Target: the bacterial UPF0235 protein C4551_00965.

Target sequence: MGPPATFRVRARPGASRTEIAGFHGDALAVRLAAPPEKGRANRALLSFLATELRLRPSDLRIVAGSSSRDKIVEIRGLPHEELQRRLMALAGPPERR

Starting nanobody (VHH) binder, numbered sequentially along the chain: QVQLQESGGGLVQAGGSLRLSCAASGNTDSIDSMGWYRQAPGKEREFVAGIKSSGSTNYADSVKGRFTISRDNAKNTVYLQMNSLKPEDTAVYYCAVDTGSEGRRGFFLLYWGQGTQVTVSS

Backbone model:
Amino acid sequence: MGPPATFRVRARPGASRTEIAGFHGDALAVRLAAPPEKGRANRALLSFLATELRLRPSDLRIVAGSSSRDKIVEIRGLPHEELQRRLMALAGPPERR
Amino acid sequence: QVQLQESGGGLVQAGGSLRLSCAASGNTDSIDSMGWYRQAPGKEREFVAGIKSSGSTNYADSVKGRFTISRDNAKNTVYLQMNSLKPEDTAVYYCAVDTGSEGRRGFFLLYWGQGTQVTVSS
Repeated sequence: MGPPATFRVRARPGASRTEIAGFHGDALAVRLAAPPEKGRANRALLSFLATELRLRPSDLRIVAGSSSRDKIVEIRGLPHEELQRRLMALAGPPERR
Repeated sequence: QVQLQESGGGLVQAGGSLRLSCAASGNTDSIDSMGWYRQAPGKEREFVAGIKSSGSTNYADSVKGRFTISRDNAKNTVYLQMNSLKPEDTAVYYCAVDTGSEGRRGFFLLYWGQGTQVTVSS
């Protein structure tokens, strides 16, 4: 049982729909159709990610950047390699160039 | 899987210095960035300093000019030299590594050490 896995998220609230927008640098880019109020945006972000990653919302929490677009999200209950595979599936493969 | 071991924390008077070390082991071939975060009681974990395999460094504004990050790629070890320490630097310091900037392969995960306590008394 290793430590919980974490990854970077760049969140953009106030979008027309909630969706994975690929990667922004080292971060998973996520557009949110949630109000800009940070508590509501954060809850929407975690709920969305839980659904997309096939986890329960209680398996996710923001450990840094609650008031920032640039956040660090902690995932419990997945090995690091499996989380990486699921994140890559959501954001798509690297560009083939 | 990457394992991280921090060392070098302790109690120090304001104005003093400490040097933190973090050795990485396990599947280290894909490590690109190594660095340090810290967490004071009741606060979120915050970035302190990072260094890429290229040698490129980045620092939080609150530590610029006082802290210096370096790494020994052969030993997969990162160091944080902390000078002119202030009581506000008191925190648990966590080593972090990630492979996420490795050619956009999407290794955007952070691996964390167990943390080492730094306490700066006035």

All structures and effects on binding described here are computational predictions, not laboratory measurements.

## Variant 1

The mutation is D to Y at binder position 98, in CDR3, where aspartate forms a salt bridge with target R8 and lies near target D26. Predicted binding falls relative to the starting design, which remains the current lead. The complex cannot be modelled reliably, but losing the charge pair is a plausible cause.

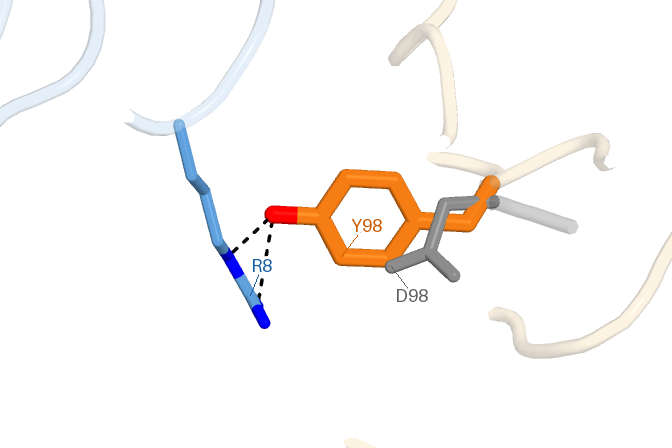
D to Y at position 98 beside target R8, with the old side chain gray, the new one orange and the target blue. Dashes in these pictures mark polar contacts in a single prediction; some don't hold up in repeat predictions, and the text doesn't count them.

## Variant 2

D to R at binder position 98 replaces the same salt-bridging residue, and G to L at 106 replaces a CDR3 glycine grazing target Q84 and M88. Set against the current lead, this is a weaker predicted binder. No dependable pose emerges. Arginine may repel target R8, although the leucine could also contribute.

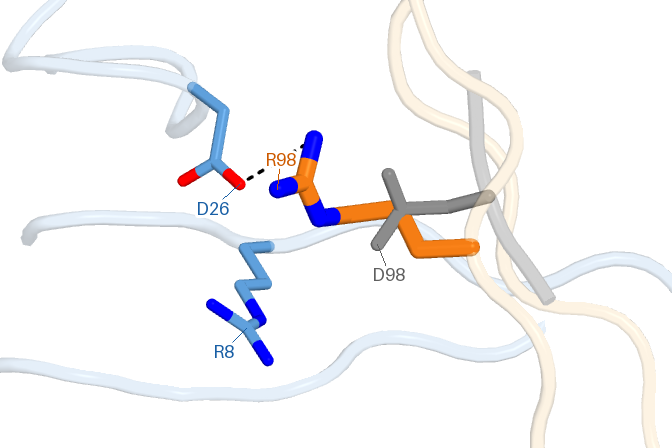
D to R at position 98, with target R8 and D26.

## Variant 3

L to I at binder position 110 alters a CDR3 residue that packs against target R8 and I72 and hydrogen-bonds through its backbone to target T6. Modelled binding proves far superior to the current lead's, and the mutation is kept. Isoleucine makes the same contacts, while binder L109 loses target L83, so contacts do not explain the gain. A β-branched residue may favor the extended backbone that pairs with the target strand.

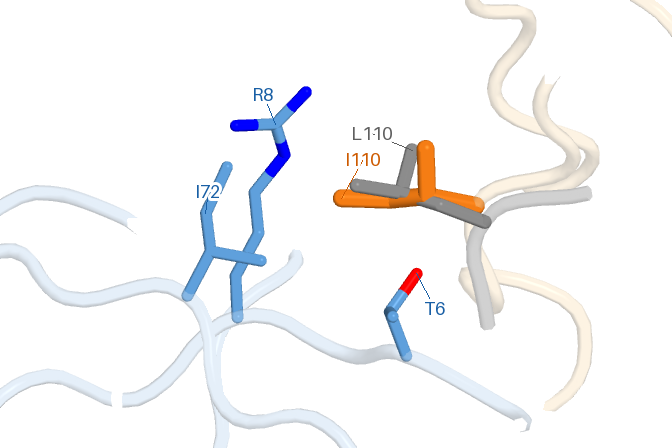
L to I at position 110, with target T6, R8 and I72.

## Variant 4

This variant combines R to E at position 104 and G to P at 106 in the binder's CDR3. Both original residues brush target P94, and the glycine also brushes M88. Predicted binding strength shrinks. Binder P106 packs against target M88 and the binder's F107 backbone bonds to target Q84, while E104 has no stable partner. Charge reversal or loop strain may outweigh the added contacts.

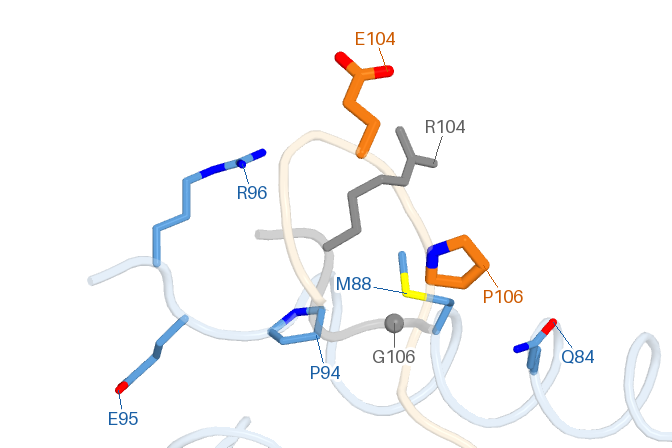
R to E at 104 and G to P at 106, with target Q84, M88 and P94.

## Variant 5

E to R at binder position 102 accompanies Y to F at 111, both in CDR3. The glutamate has no steady contact, and the tyrosine rests against target H80. Computed binding rises over the current lead, and both mutations are carried forward. Binder R102 is likewise unengaged and F111 still meets target H80, leaving the source of the gain unclear.

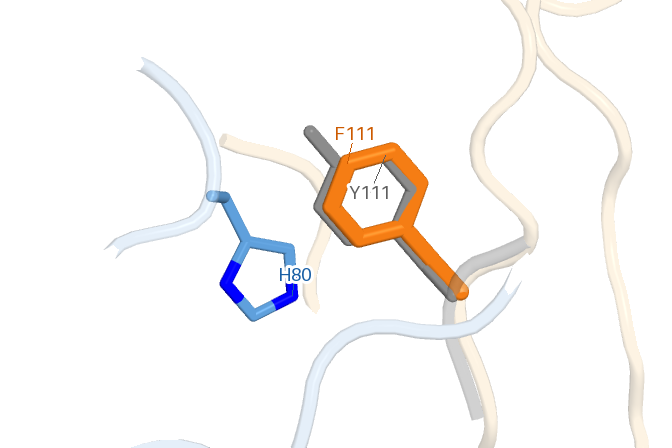
Y to F at position 111, with target H80.

## Variant 6

R to G at binder position 105 removes a CDR3 side chain that just reaches target M88. The variant is predicted to be about equivalent to the current lead and is not adopted. Glycine retains the marginal contact, suggesting that the arginine adds little.

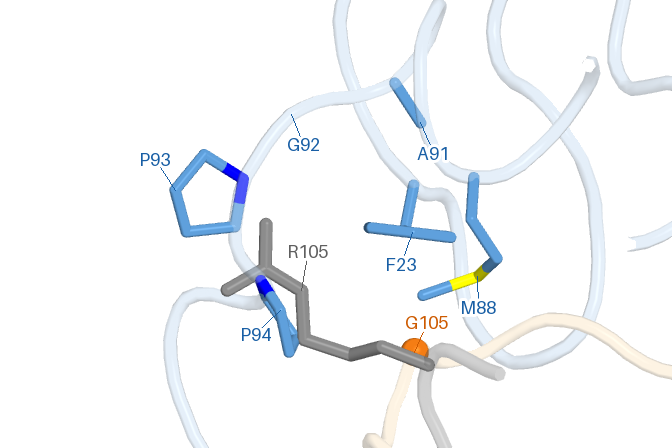
R to G at position 105, with target F23, M88 and P94.

## Variant 7

The binder mutations are R to Y at position 104, which has no steady contact, and F to L at 111, which packs against target H80. Modelled binding is inferior to the current lead's. The tyrosine lies against target P94, the leucine scarcely reaches H80, and binder D98 approaches the like-charged target D26. Reduced aromatic packing at 111 may matter, but neither mutation is tested alone.

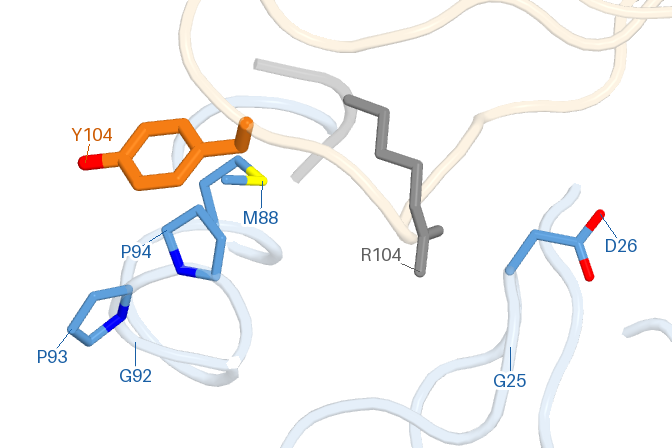
R to Y at position 104, with target D26, M88 and P94.

## Variant 8

F to V at binder position 108 replaces a CDR3 ring lying against target F23 and D26. Predicted binding strength persists, and the current lead stays. Valine keeps only the D26 contact, so the ring's packing on F23 appears dispensable.

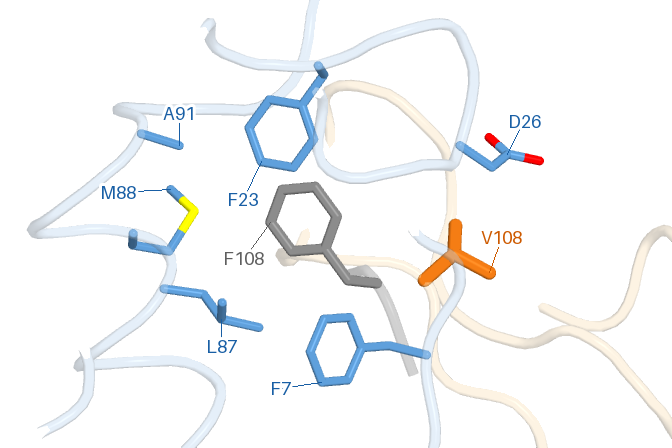
F to V at position 108, with target F7, F23 and D26.

## Variant 9

I to S at binder position 110 changes the residue that pairs with target T6 and packs against R8 and I72. Predicted binding drops far below that of the current lead. No reliable pose is obtained. Small, polar serine probably provides neither the nonpolar packing nor the strand preference of isoleucine.

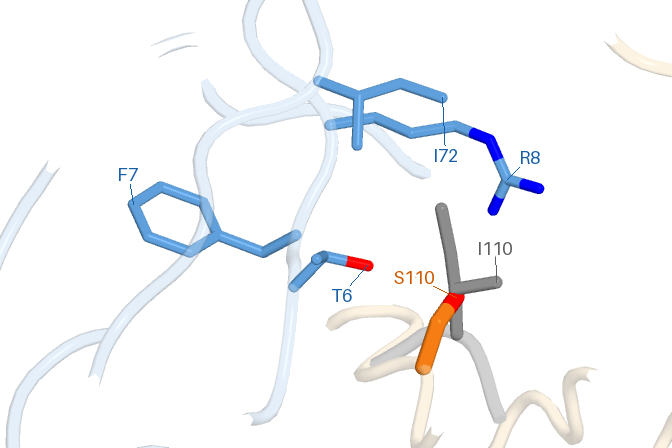
I to S at position 110, with target T6, F7, R8 and I72.

## Variant 10

G to Q at binder position 106 is paired with F to M at 108. The glycine skims target Q84 and M88, and the phenylalanine contacts target F23 and D26. The variant is modelled as a comparable binder to the current lead, which is retained. Glutamine skims the same residues and methionine keeps only D26, again suggesting that the ring is unnecessary.

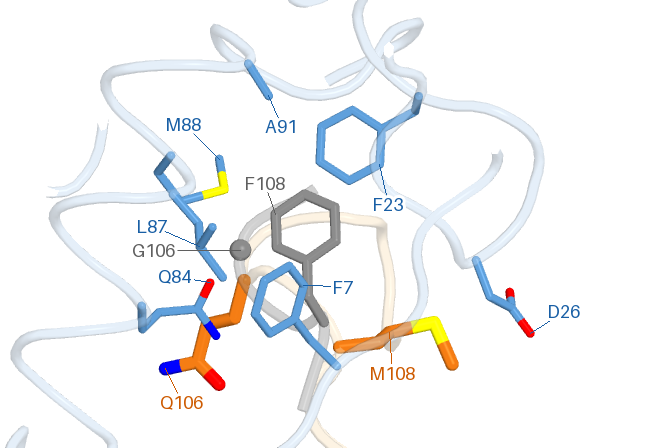
G to Q at 106 and F to M at 108, with target F23, D26, Q84 and M88.

## Variant 11

The binder receives D to K at position 32, in CDR1, and F to P at 107, in CDR3. The aspartate has no stable contact, and the phenylalanine only grazes target Q84. Predicted binding is superior to the current lead's, and both mutations are kept.

Binder K32 forms a salt bridge with target D26. Binder P107 nestles against target F23, L28, L87 and A91, with a backbone hydrogen bond to Q84, and binder R105 gains contact with target E95. Charge complementarity and filling a hydrophobic patch are both plausible contributors, and their effects cannot be separated.

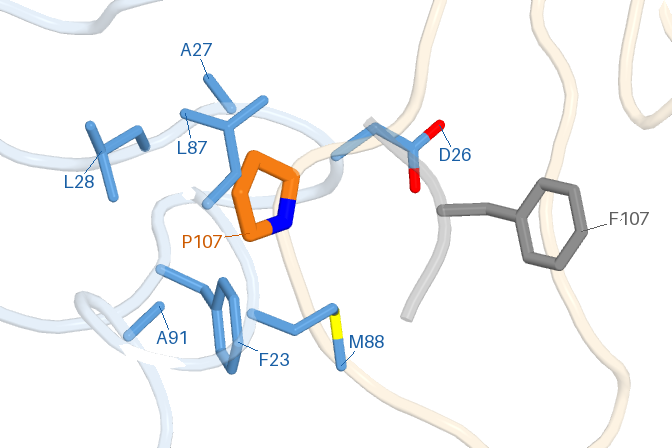
F to P at position 107, with the old binder laid onto the new pose beside target F23, L28, L87 and A91.

## Variant 12

R to G at binder position 105 now removes an arginine lying against target F23 and E95. Computed binding strength holds, and the current lead is unchanged. Glycine only brushes target F23 and M88, and binder L109 loses target Q84, so the lost packing seems to count for little.

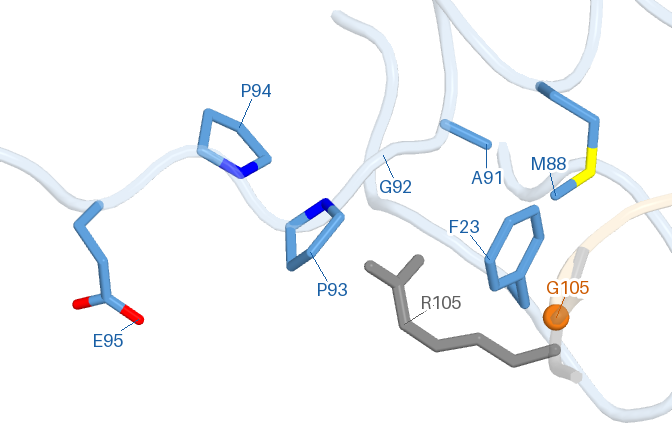
R to G at position 105, with target F23, M88 and E95.

## Variant 13

F to L at binder position 108 replaces a ring now packed only against target D26. Predicted binding is level with the current lead, which stays. Leucine keeps that contact and adds a backbone hydrogen bond to D26. Binder R104 gains target M88 while binder R105 loses target E95, and these changes may be minor or may cancel.

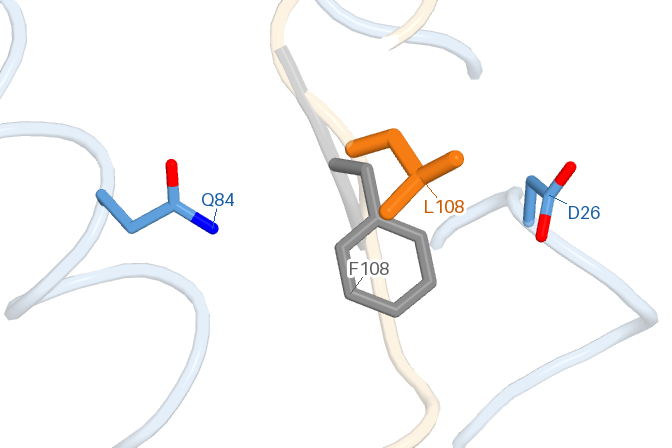
F to L at position 108, with target D26 and Q84.

## Variant 14

R to G at binder position 105 joins F to Y at 111. The arginine contacts target F23 and E95, and the phenylalanine target H80. The variant is an equivalent predicted binder to the current lead and is set aside. Glycine grazes target F23 and M88, and tyrosine preserves the H80 packing. Since the glycine alone is neutral, either ring appears adequate at 111.

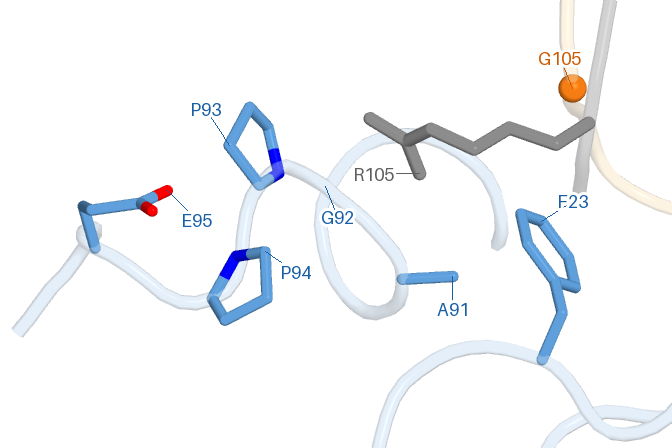
R to G at position 105, with target F23, P94 and E95.

## Variant 15

L to E at binder position 109 alters a CDR3 residue seated against H80, L83 and Q84 of a target helix. Modelled binding is inferior to the current lead's. Glutamate retains only H80, to which it hydrogen-bonds, and binder F111 loses its own packing there. The polar bond probably cannot repay the lost nonpolar contact.

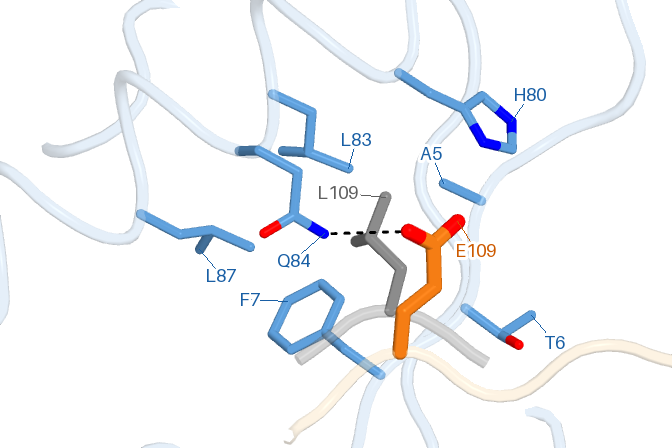
L to E at position 109, with target H80, L83 and Q84.

## Variant 16

R to K at binder position 105 exchanges the side chain against target F23 and E95 for another positive one. Expected binding strength is maintained, and the current lead stands. Lysine keeps only F23, and binder L109 loses target Q84, consistent with position 105 being tolerant.

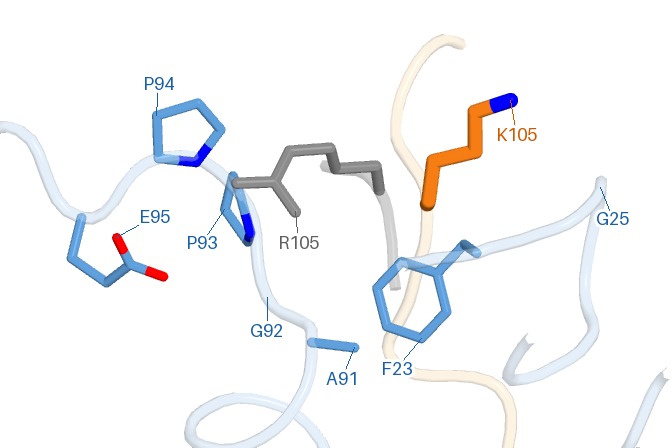
R to K at position 105, with target F23, P94 and E95.

## Variant 17

F to G at binder position 108 removes the side chain resting on target D26. Predicted binding rises above the current lead, and the mutation is kept. Glycine lightly touches target T6, F7, R8, D26 and Q84, while binder R105 loses target E95. Because valine, methionine and leucine variants bring no gain, the benefit may require glycine's backbone freedom or its lack of bulk.

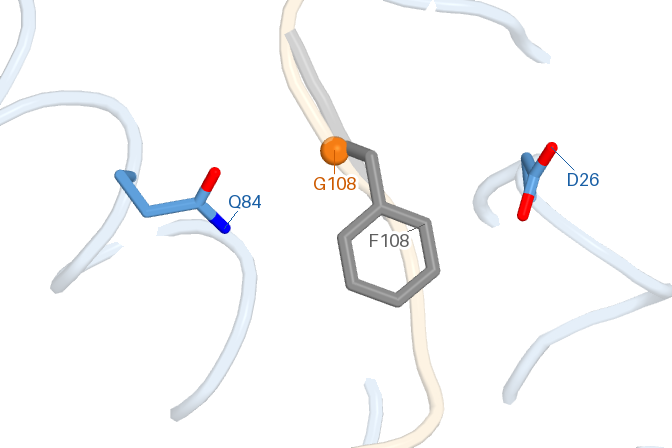
F to G at position 108, with target D26 and Q84.

## Final design

Variant 17 is the best design overall, with a confidently modelled interface and far better predicted binding than the start. It carries D to K at position 32, E to R at 102, F to P at 107, F to G at 108, L to I at 110 and Y to F at 111.

Final sequence: QVQLQESGGGLVQAGGSLRLSCAASGNTDSIKSMGWYRQAPGKEREFVAGIKSSGSTNYADSVKGRFTISRDNAKNTVYLQMNSLKPEDTAVYYCAVDTGSRGRRGPGLIFWGQGTQVTVSS

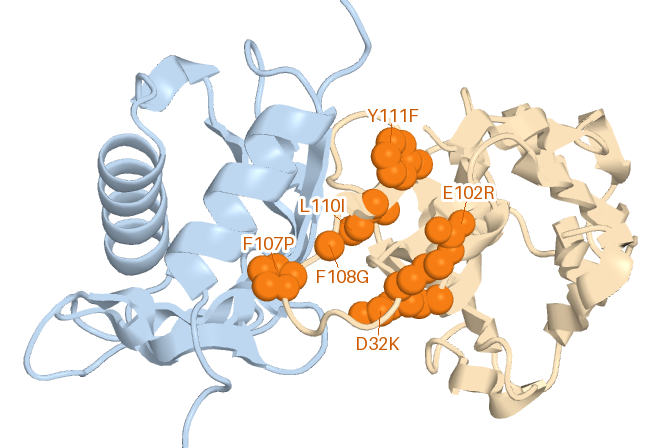
The final complex, with the target pale blue, the binder pale orange and side chains that differ from the start as orange spheres.

## What the target favors

The predictions favor a CDR3 that engages both a target strand and a target helix. Binder position 110 pairs with target T6 and covers R8 and I72, with isoleucine much preferred to leucine or serine. Leucine at binder 109 and an aromatic ring at 111 suit the helix around target H80. Proline at binder 107 fits the target's hydrophobic F23, L28, L87 and A91 patch, with glycine preferred beside it at 108.

The favored charges are aspartate at binder 98, facing target R8, and lysine at 32, facing target D26, although the lysine is tested only together with the proline. Binder framework residues Y37, E44, R45 and W112 also contact the target but are never varied, while position 105 tolerates glycine or lysine.

The predictions argue against serine at binder 110, glutamate at 109 and loss of the acid at 98. They also disfavor glutamate at 104 combined with proline at 106, and tyrosine at 104 combined with leucine at 111.